An aspartate near the start of a helix stood out at this site, with several of the starting nanobody's loops gathered around it. The site ran along that helix and onto a neighbouring strand of the target, a putative pterin-4-alpha-carbinolamine dehydratase from Bacteroidota. All structures were generated by a model, and every effect on binding was predicted from them rather than measured.

Target sequence: MKALTKDEIAGYLALNLKDWTFEGNAIKRDFKIETFVEAFSFMTAIALVLEKIDHHPDWSNSYNKVSIVLSTHSAKGITHHDIDLAEKIDGTYKRYAQ

Starting nanobody: QVQLVESGGGSVQAGGSLRLSCAASGYSVSEFTHGWFRQAPGKEREGVAALIRSTGRAYYADSVKGRFTVSLDNAKNTVYLQMNSLKPEDTALYYCAAFDPRQGGRITLESFTYWGQGTQVTVSA

Modelled complex:
């Protein structure tokens, strides 16, 4: 499993993941949703995707906020798995935004 | 000081082709990663293509894949976007931008710190 270079990551963030940030060995995004129940529902919808592809984030929830951190530990960095998952998470978020 | 200047925009009928140029000064185009971006009226700016310095690979948005090709010419210090099979949906102001891969720390969309002024592309039906 090969980690992406910094400029590959910059390219992907610029093309499809404009709200994500690369820092350290991970990409990160914070999500704000209207209510706690909807934030929990958002996390549940993502959990189904995570189990299907067997790739799990470091994440946290505080009331209506969800913070998601993606990396591939075995690659000690970011791989296409992280990019693909981030795109799916953003897609899921569209149902909960506003 | 780093500067980017786009050219080659214009009006063309659907199915036509244009080649955009991004003339760089203040650095060698082989040293930075480059992106092409576009913004249509009333829409958010979107990434179109990227040419990655570290790998030499090009990446494209799904909407342009197979129709657009990004390349560079070291002798002219210029990055190109070849646009084929143009559609009315491609109508936009096109920008080139550069990312210095030597920067450390956090990477965001704002890490593309050098931008040109843009060149207009209009595709009529």
């Amino acid at each position: 499993m090969k980690a992406l270079t910094k400029d590959e990551i910059a390219g992907y963030l610029a093309l499809n993941l404009k709200d994500w940030t690369f820092e350290g060995n991970a990409i990160k995004r914070d999500f704000k949703i209207e209510t706690f129940v909807e934030a929990f529902s958002f996390m549940t919808a993502i959990a189904l995707v995570l189990e299907k592809i067997d790739h799990h984030p470091d994440w946290s929830n505080s009331y209506n906020k969800v913070s998601i951190v993606l990396s591939t530990h075995s690659a000690k960095g970011i791989t296409h798995h992280d990019i693909d998952l981030a795109e799916k998470i953003d897609g899921t978020y569209k149902r909960y935004a506003q | 000081q780093v500067q980017l200047v786009e050219s080659g925009g214009g009006s063309v009928q659907a199915g036509g082709s244009l080649r955009l140029s991004c003339a760089a000064s203040g650095y060698s185009v082989s040293e930075f990663t480059h992106g092409w971006f576009r913004q249509a009226p009333g829409k958010e700016r979107e990434g179109v293509a990227a040419l990655i310095r570290s790998t030499g690979r090009a990446y494209y948005a799904d909407s342009v894949k197979g129709r657009f090709t990004v390349s560079l010419d070291n002798a002219k210090n210029t990055v190109y976007l070849q646009m084929n099979s143009l559609k009315p949906e491609d109508t936009a102001l096109y920008y080139c931008a550069a990312f210095d891969p030597r920067q450390g720390g956090r990477i965001t969309l704002e890490s593309f710190t050098y931008w040109g002024q843009g060149t207009q592309v209009t595709v009529s039906a």

Residues were numbered sequentially along each chain, not by an antibody scheme. The aspartate was the target's Asp7. Every swap was made in the nanobody, on the current lead, which was at first the starting design.

## Round 1: position 112

Phenylalanine 112 to tryptophan changed a CDR3 ring that rested on the target's Ala10 and Ala14. The variant came out ahead in the prediction and became the current lead. Trp112 covered the same alanines, and the backbone of binder Arg53 gained a hydrogen bond to Asp7. Alanines leave a helix face low and nonpolar, so the broader ring probably covered it more fully.

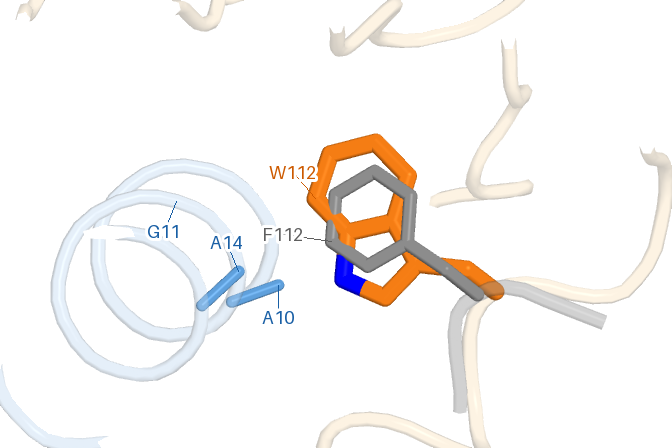
Phenylalanine 112 to tryptophan beside target Ala10, Gly11 and Ala14, with the old side chain gray, the new one orange and the target blue. Dashes in these pictures mark polar contacts in a single prediction; the discussion ignores those that don't recur across predictions.

## Round 2: positions 52 and 105

Isoleucine 52 to glutamine was paired with glycine 105 to isoleucine. Ile52, in CDR2, lay against target Asp7 and Glu8, while Gly105, in CDR3, only grazed Phe22. The pair was predicted to be deleterious and was dropped. Gln52 added a hydrogen bond to target Thr5, but Ile105 made only glancing contacts, and binder Ser54, Thr55 and Pro101 lost packing. That loosening may have outweighed the new bonding.

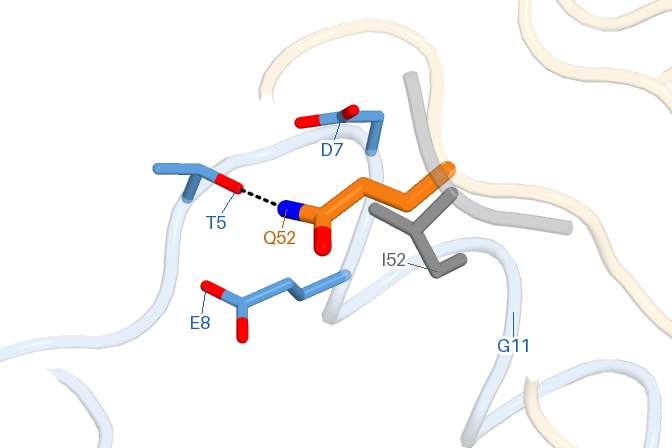
Isoleucine 52 to glutamine, with target Thr5, Asp7, Glu8 and Gly11.

## Round 3: positions 54 and 107

The swaps were serine 54 to lysine and isoleucine 107 to tyrosine. Ser54 hydrogen-bonded to target Thr5 and Asp7. Ile107 sat among target Lys6, Ala10 and Phe22, bonding backbone to backbone with the last. The result was a poorer predicted binder and was set aside. Lys54 found no stable partner, and Tyr107 kept the backbone bond but lost Ala10. Either loss could have been responsible.

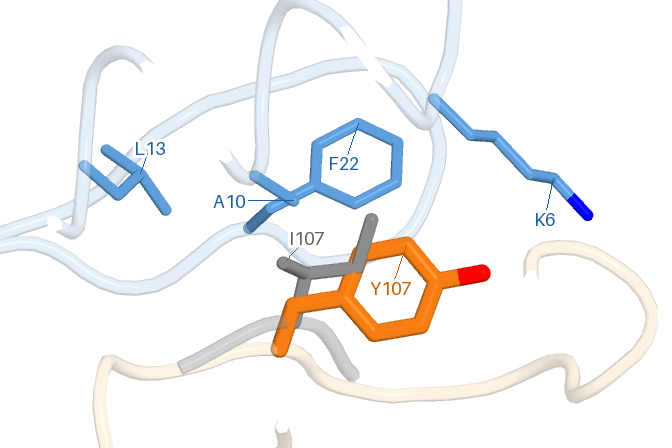
Isoleucine 107 to tyrosine, with target Lys6, Ala10, Leu13 and Phe22.

## Round 4: positions 55 and 59

Threonine 55 to arginine came with tyrosine 59 to valine. Both CDR2 residues touched target Glu8, Tyr59 through a hydrogen bond, and Tyr59 also leaned on Tyr12. Together the swaps were predicted to be neutral, and the lead stood. Arg55 formed a salt bridge with Glu8, while Val59 left Glu8 and packed on Tyr12 and Leu15. One polar link may simply have replaced another.

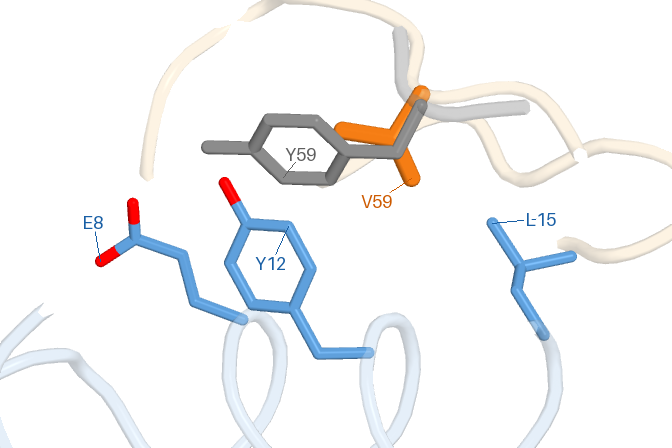
Tyrosine 59 to valine, with target Glu8, Tyr12 and Leu15.

## Round 5: position 106

Arginine 106 to proline replaced a CDR3 residue that lay over target Thr21 and Glu23, forming a salt bridge with the glutamate. The swap was predicted to be tolerated but was not adopted. Pro106 packed only on Glu23, and binder Arg53 traded its backbone bond to Asp7 for a salt bridge. The lost bridge was perhaps worth little, as is common for exposed ones.

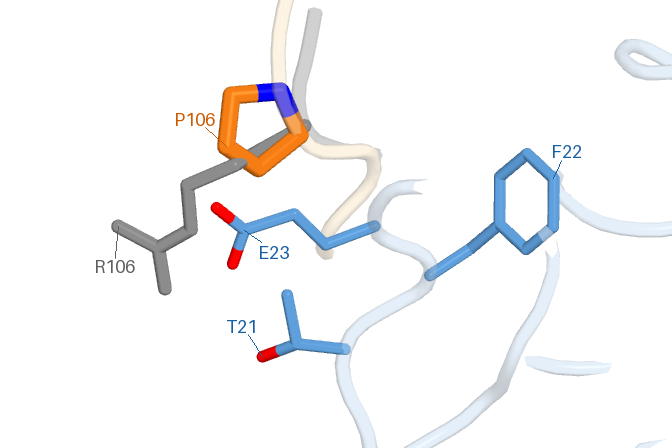
Arginine 106 to proline, with target Thr21, Phe22 and Glu23.

## Round 6: positions 107 and 108

Isoleucine 107 to valine and threonine 108 to serine shortened neighbouring residues, the first touching target Lys6, Ala10 and Phe22, the second Thr21. The variant came out level in the prediction, leaving the lead unchanged. Val107 kept all of isoleucine's contacts, while Ser108 only brushed Trp20 and Thr21. Valine shares isoleucine's branching next to the backbone, which may have preserved the fit.

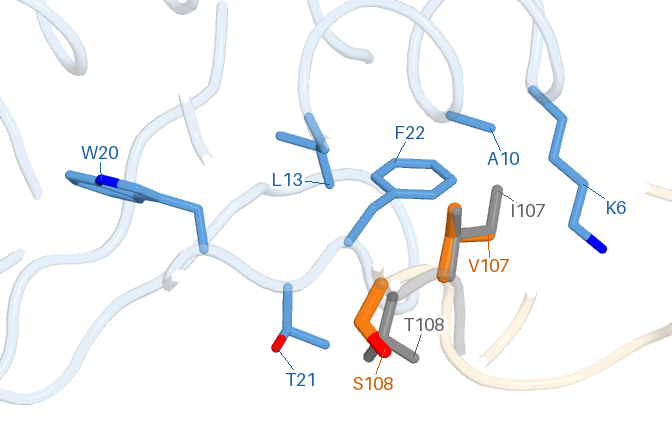
Isoleucine 107 to valine and threonine 108 to serine, with target Lys6, Ala10, Leu13, Trp20, Thr21 and Phe22.

## Round 7: position 53

Arginine 53 to tyrosine altered a CDR2 residue whose backbone hydrogen-bonded to target Asp7. The predicted effect was neutral, and arginine stayed. Tyr53 made the same bond, presumably because a backbone contact asks little of the side chain.

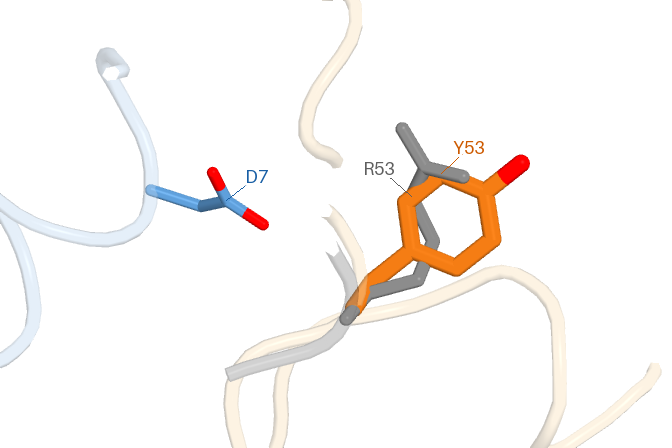
Arginine 53 to tyrosine, with target Asp7.

## Round 8: positions 101 and 108

Proline 101 to histidine was combined with threonine 108 to asparagine, both in CDR3. Pro101 packed on target Asp7 and Thr108 on Thr21. This better predicted binder became the current lead. His101 only skimmed Lys6 and Asp7, and Asn108 stayed on Thr21. Elsewhere, binder Arg53 exchanged its backbone bond for a salt bridge to Asp7, Phe99 reached Lys6, and Ser54 loosened. The gain may have come from this resettling, and neither swap could be credited alone.

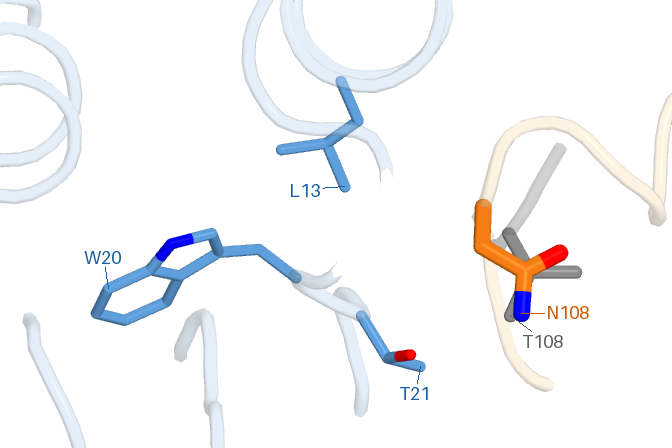
Threonine 108 to asparagine, with target Leu13, Trp20 and Thr21.

## Round 9: positions 33 and 106

Threonine 33 to leucine accompanied arginine 106 to asparagine. Thr33, in CDR1, hydrogen-bonded to target Asp7, and Arg106 rested on Thr21 and Glu23. The variant fell far behind in the prediction and was discarded. Asn106 kept its packing. Leu33 touched Asp7 and Ala10 without the hydrogen bond, and binder Phe99 slipped off Asp7. Since position 106 had already tolerated proline, the likelier cost was a carboxylate deprived of its hydroxyl partner.

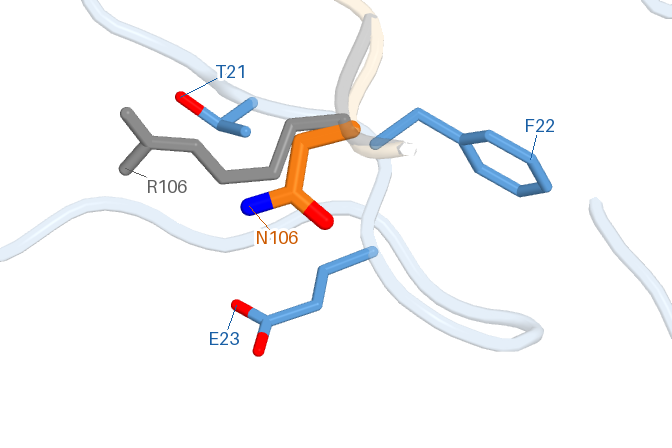
Arginine 106 to asparagine, with target Thr21, Phe22 and Glu23.

## Round 10: positions 54 and 59

Next came serine 54 to aspartate and tyrosine 59 to histidine. Ser54 by now hardly reached target Thr5 and Asp7, and Tyr59 packed on Tyr12. The pair was predicted to be tolerated, with no change of lead. His59 stayed on Tyr12. Asp54 hydrogen-bonded to Thr5 but brought negative charge near Asp7 and Glu8, effects that may have cancelled.

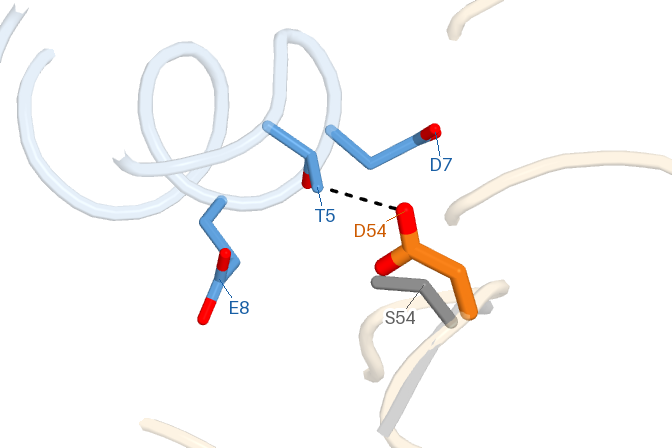
Serine 54 to aspartate, with target Thr5, Asp7 and Glu8.

## Round 11: positions 59 and 109

Tyrosine 59 to phenylalanine was tried with leucine 109 to histidine. The old residues rested on target Tyr12 and Lys18, respectively. The prediction put the variant level with the lead, which was retained. Phe59 spread over Gly11, Tyr12 and Leu15, while His109 touched Ala14 and Lys18 and bonded to the lysine's backbone. The contacts did not explain why these additions brought no gain.

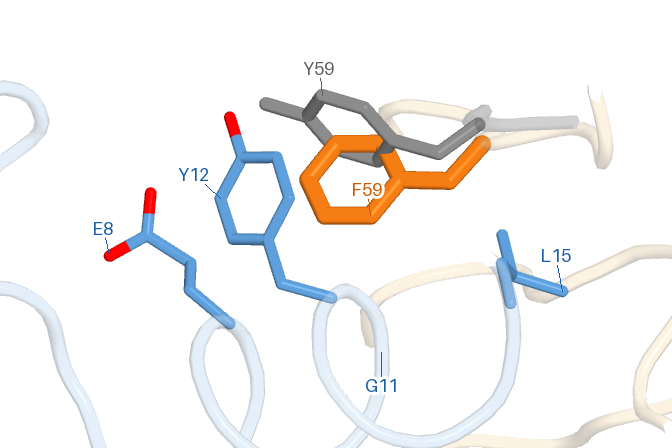
Tyrosine 59 to phenylalanine, with target Glu8, Gly11, Tyr12 and Leu15.

## Round 12: positions 53 and 99

Arginine 53 to lysine was joined by phenylalanine 99 to arginine. Arg53 held a salt bridge with target Asp7, and Phe99, in CDR3, covered Lys6, Asp7 and Ala10. The combination was predicted to be severely damaging and was dropped. Lys53 scarcely reached Asp7. Arg99 took over the salt bridge and kept Ala10 but lost Lys6. A charged chain was probably a poor substitute for the ring's packing, although the lysine could have contributed.

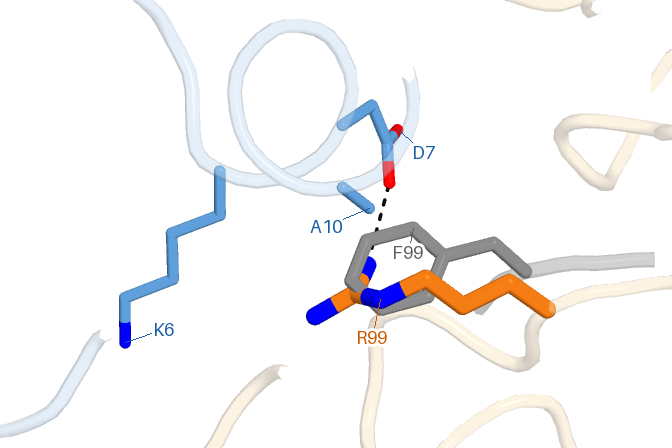
Phenylalanine 99 to arginine, with target Lys6, Asp7 and Ala10.

## Round 13: positions 50 and 106

Alanine 50 to proline was made together with arginine 106 to proline. Ala50, in CDR2, lay just within reach of target Gly11 and Leu15, and Arg106 rested on Thr21 and Glu23. The swaps were predicted to be advantageous, and both entered the current lead. Pro50 packed against Gly11 and Leu15, and Pro106 against Glu23. Proline 106 had been neutral on an earlier lead, which hinted that Pro50 helped by filling the space over the glycine, though it was never tested alone.

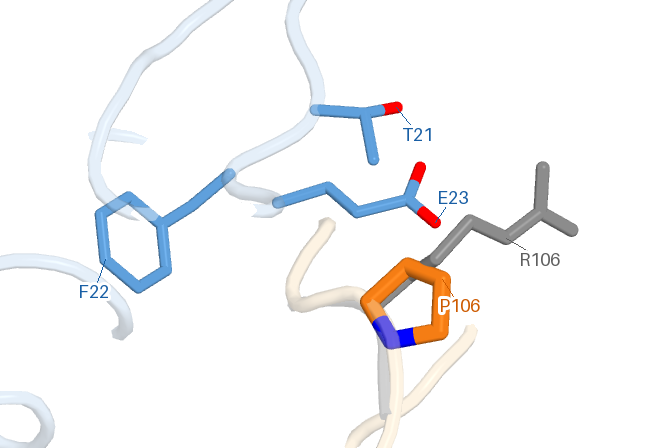
Arginine 106 to proline, with target Thr21, Phe22 and Glu23.

## Round 14: positions 55 and 112

The swaps were threonine 55 to asparagine and tryptophan 112 to arginine. Thr55 only grazed target Glu8, whereas Trp112 covered Ala10 and Ala14. The variant was a much poorer predicted binder and was rejected. It could not be placed reliably on the target, so its contacts were unknown. Arginine was the stronger suspect, since the alanines offered nothing to balance its charge.

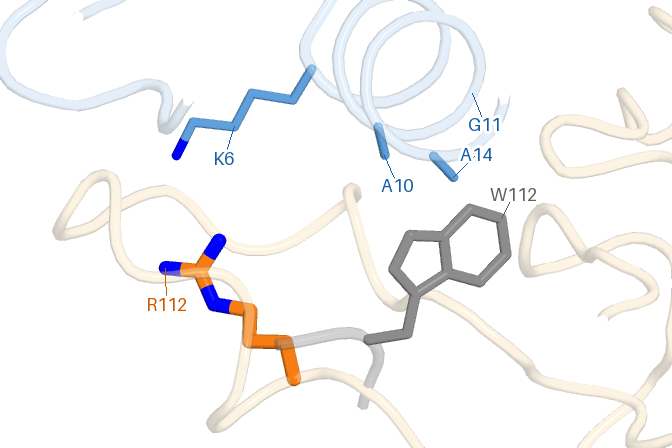
Tryptophan 112 to arginine, laid onto the earlier design's pose, with target Lys6, Ala10, Gly11 and Ala14.

## Round 15: position 99

Phenylalanine 99 to valine replaced the ring lying across target Lys6, Asp7 and Ala10. On its own, this swap was predicted to be strongly deleterious, and phenylalanine stayed. Val99 barely reached Ala10, and binder Gly47 lost a backbone hydrogen bond with Ala14. Together with the arginine variant, this suggested that the position needed a broad ring, and that being hydrophobic was not enough.

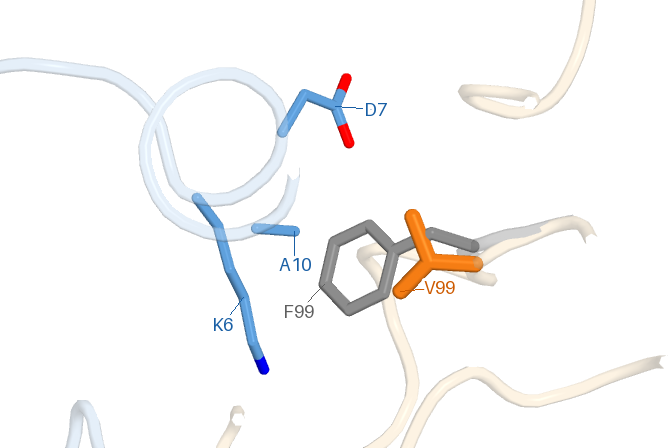
Phenylalanine 99 to valine, with target Lys6, Asp7 and Ala10.

## Round 16: positions 33 and 50

Threonine 33 to alanine was coupled with proline 50 to tyrosine. Thr33 hydrogen-bonded to target Asp7, and Pro50 sat on Gly11 and Leu15. The design came out far behind in the prediction and was not kept. Tyr50 retained those contacts and bonded to the backbone of Tyr12. Ala33 lost the hydrogen bond, and binder Arg53 and His101 stopped packing on Asp7. As with leucine, the missing hydroxyl was a plausible cause, but tyrosine's bulk could also have mattered.

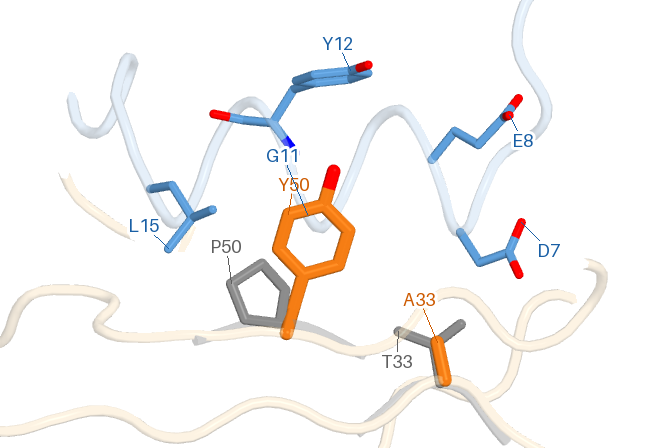
Proline 50 to tyrosine and threonine 33 to alanine, with target Asp7, Glu8, Gly11, Tyr12 and Leu15.

## Round 17: position 107

Isoleucine 107 to leucine moved a branch point in the residue tucked among target Lys6, Ala10 and Phe22. The swap was predicted to be highly damaging, and the lead stood. No trustworthy bound arrangement emerged. Since valine had been tolerated, branching next to the backbone may have mattered more than size, perhaps by favoring the extended shape that paired with the target's strand.

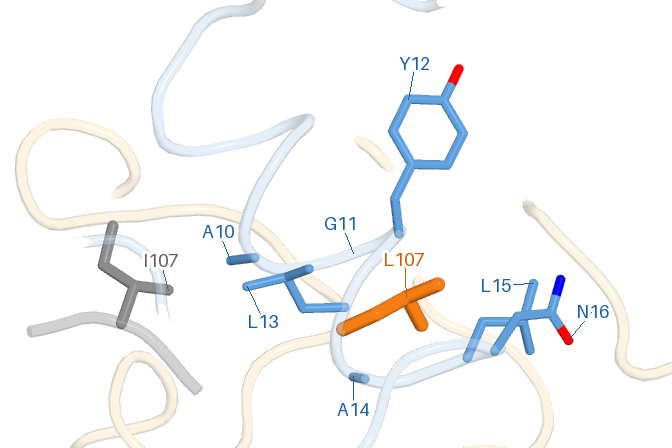
Isoleucine 107 to leucine, laid onto the earlier design's pose, with the target stretch from Ala10 to Asn16.

## The final design and its site

The lead from round 13 was the best overall, a far better predicted binder than the start, with a confidently modelled interface. It carried Pro50, His101, Pro106, Asn108 and Trp112.

Final nanobody: QVQLVESGGGSVQAGGSLRLSCAASGYSVSEFTHGWFRQAPGKEREGVAPLIRSTGRAYYADSVKGRFTVSLDNAKNTVYLQMNSLKPEDTALYYCAAFDHRQGGPINLESWTYWGQGTQVTVSA

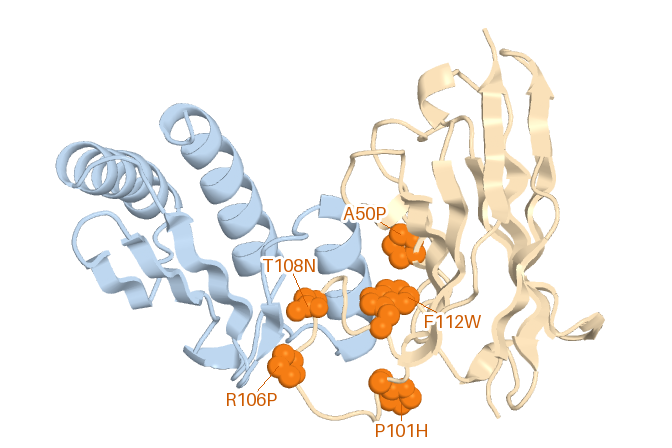
The final complex, with the target pale blue, the binder pale orange and the side chains that differ from the start as orange spheres.

The predictions favored broad, nonpolar cover for the target's helix: tryptophan at binder position 112 over Ala10 and Ala14, phenylalanine at 99 across Lys6, Asp7 and Ala10, and probably a compact proline at 50 against Gly11 and Leu15. At 107 they favored isoleucine or valine, with the backbone bonded to target Phe22. Target Asp7 appeared to want the hydroxyl of binder Thr33, although that evidence came only from paired swaps.

Binder positions 59, 106 and 108 were more permissive, and added polar contacts around the rim did not reliably improve predicted binding. The changes to avoid were those found in the poorest predicted binders: arginine in place of either aromatic ring, a small side chain at 99, leucine at 107, and loss of the hydroxyl at 33.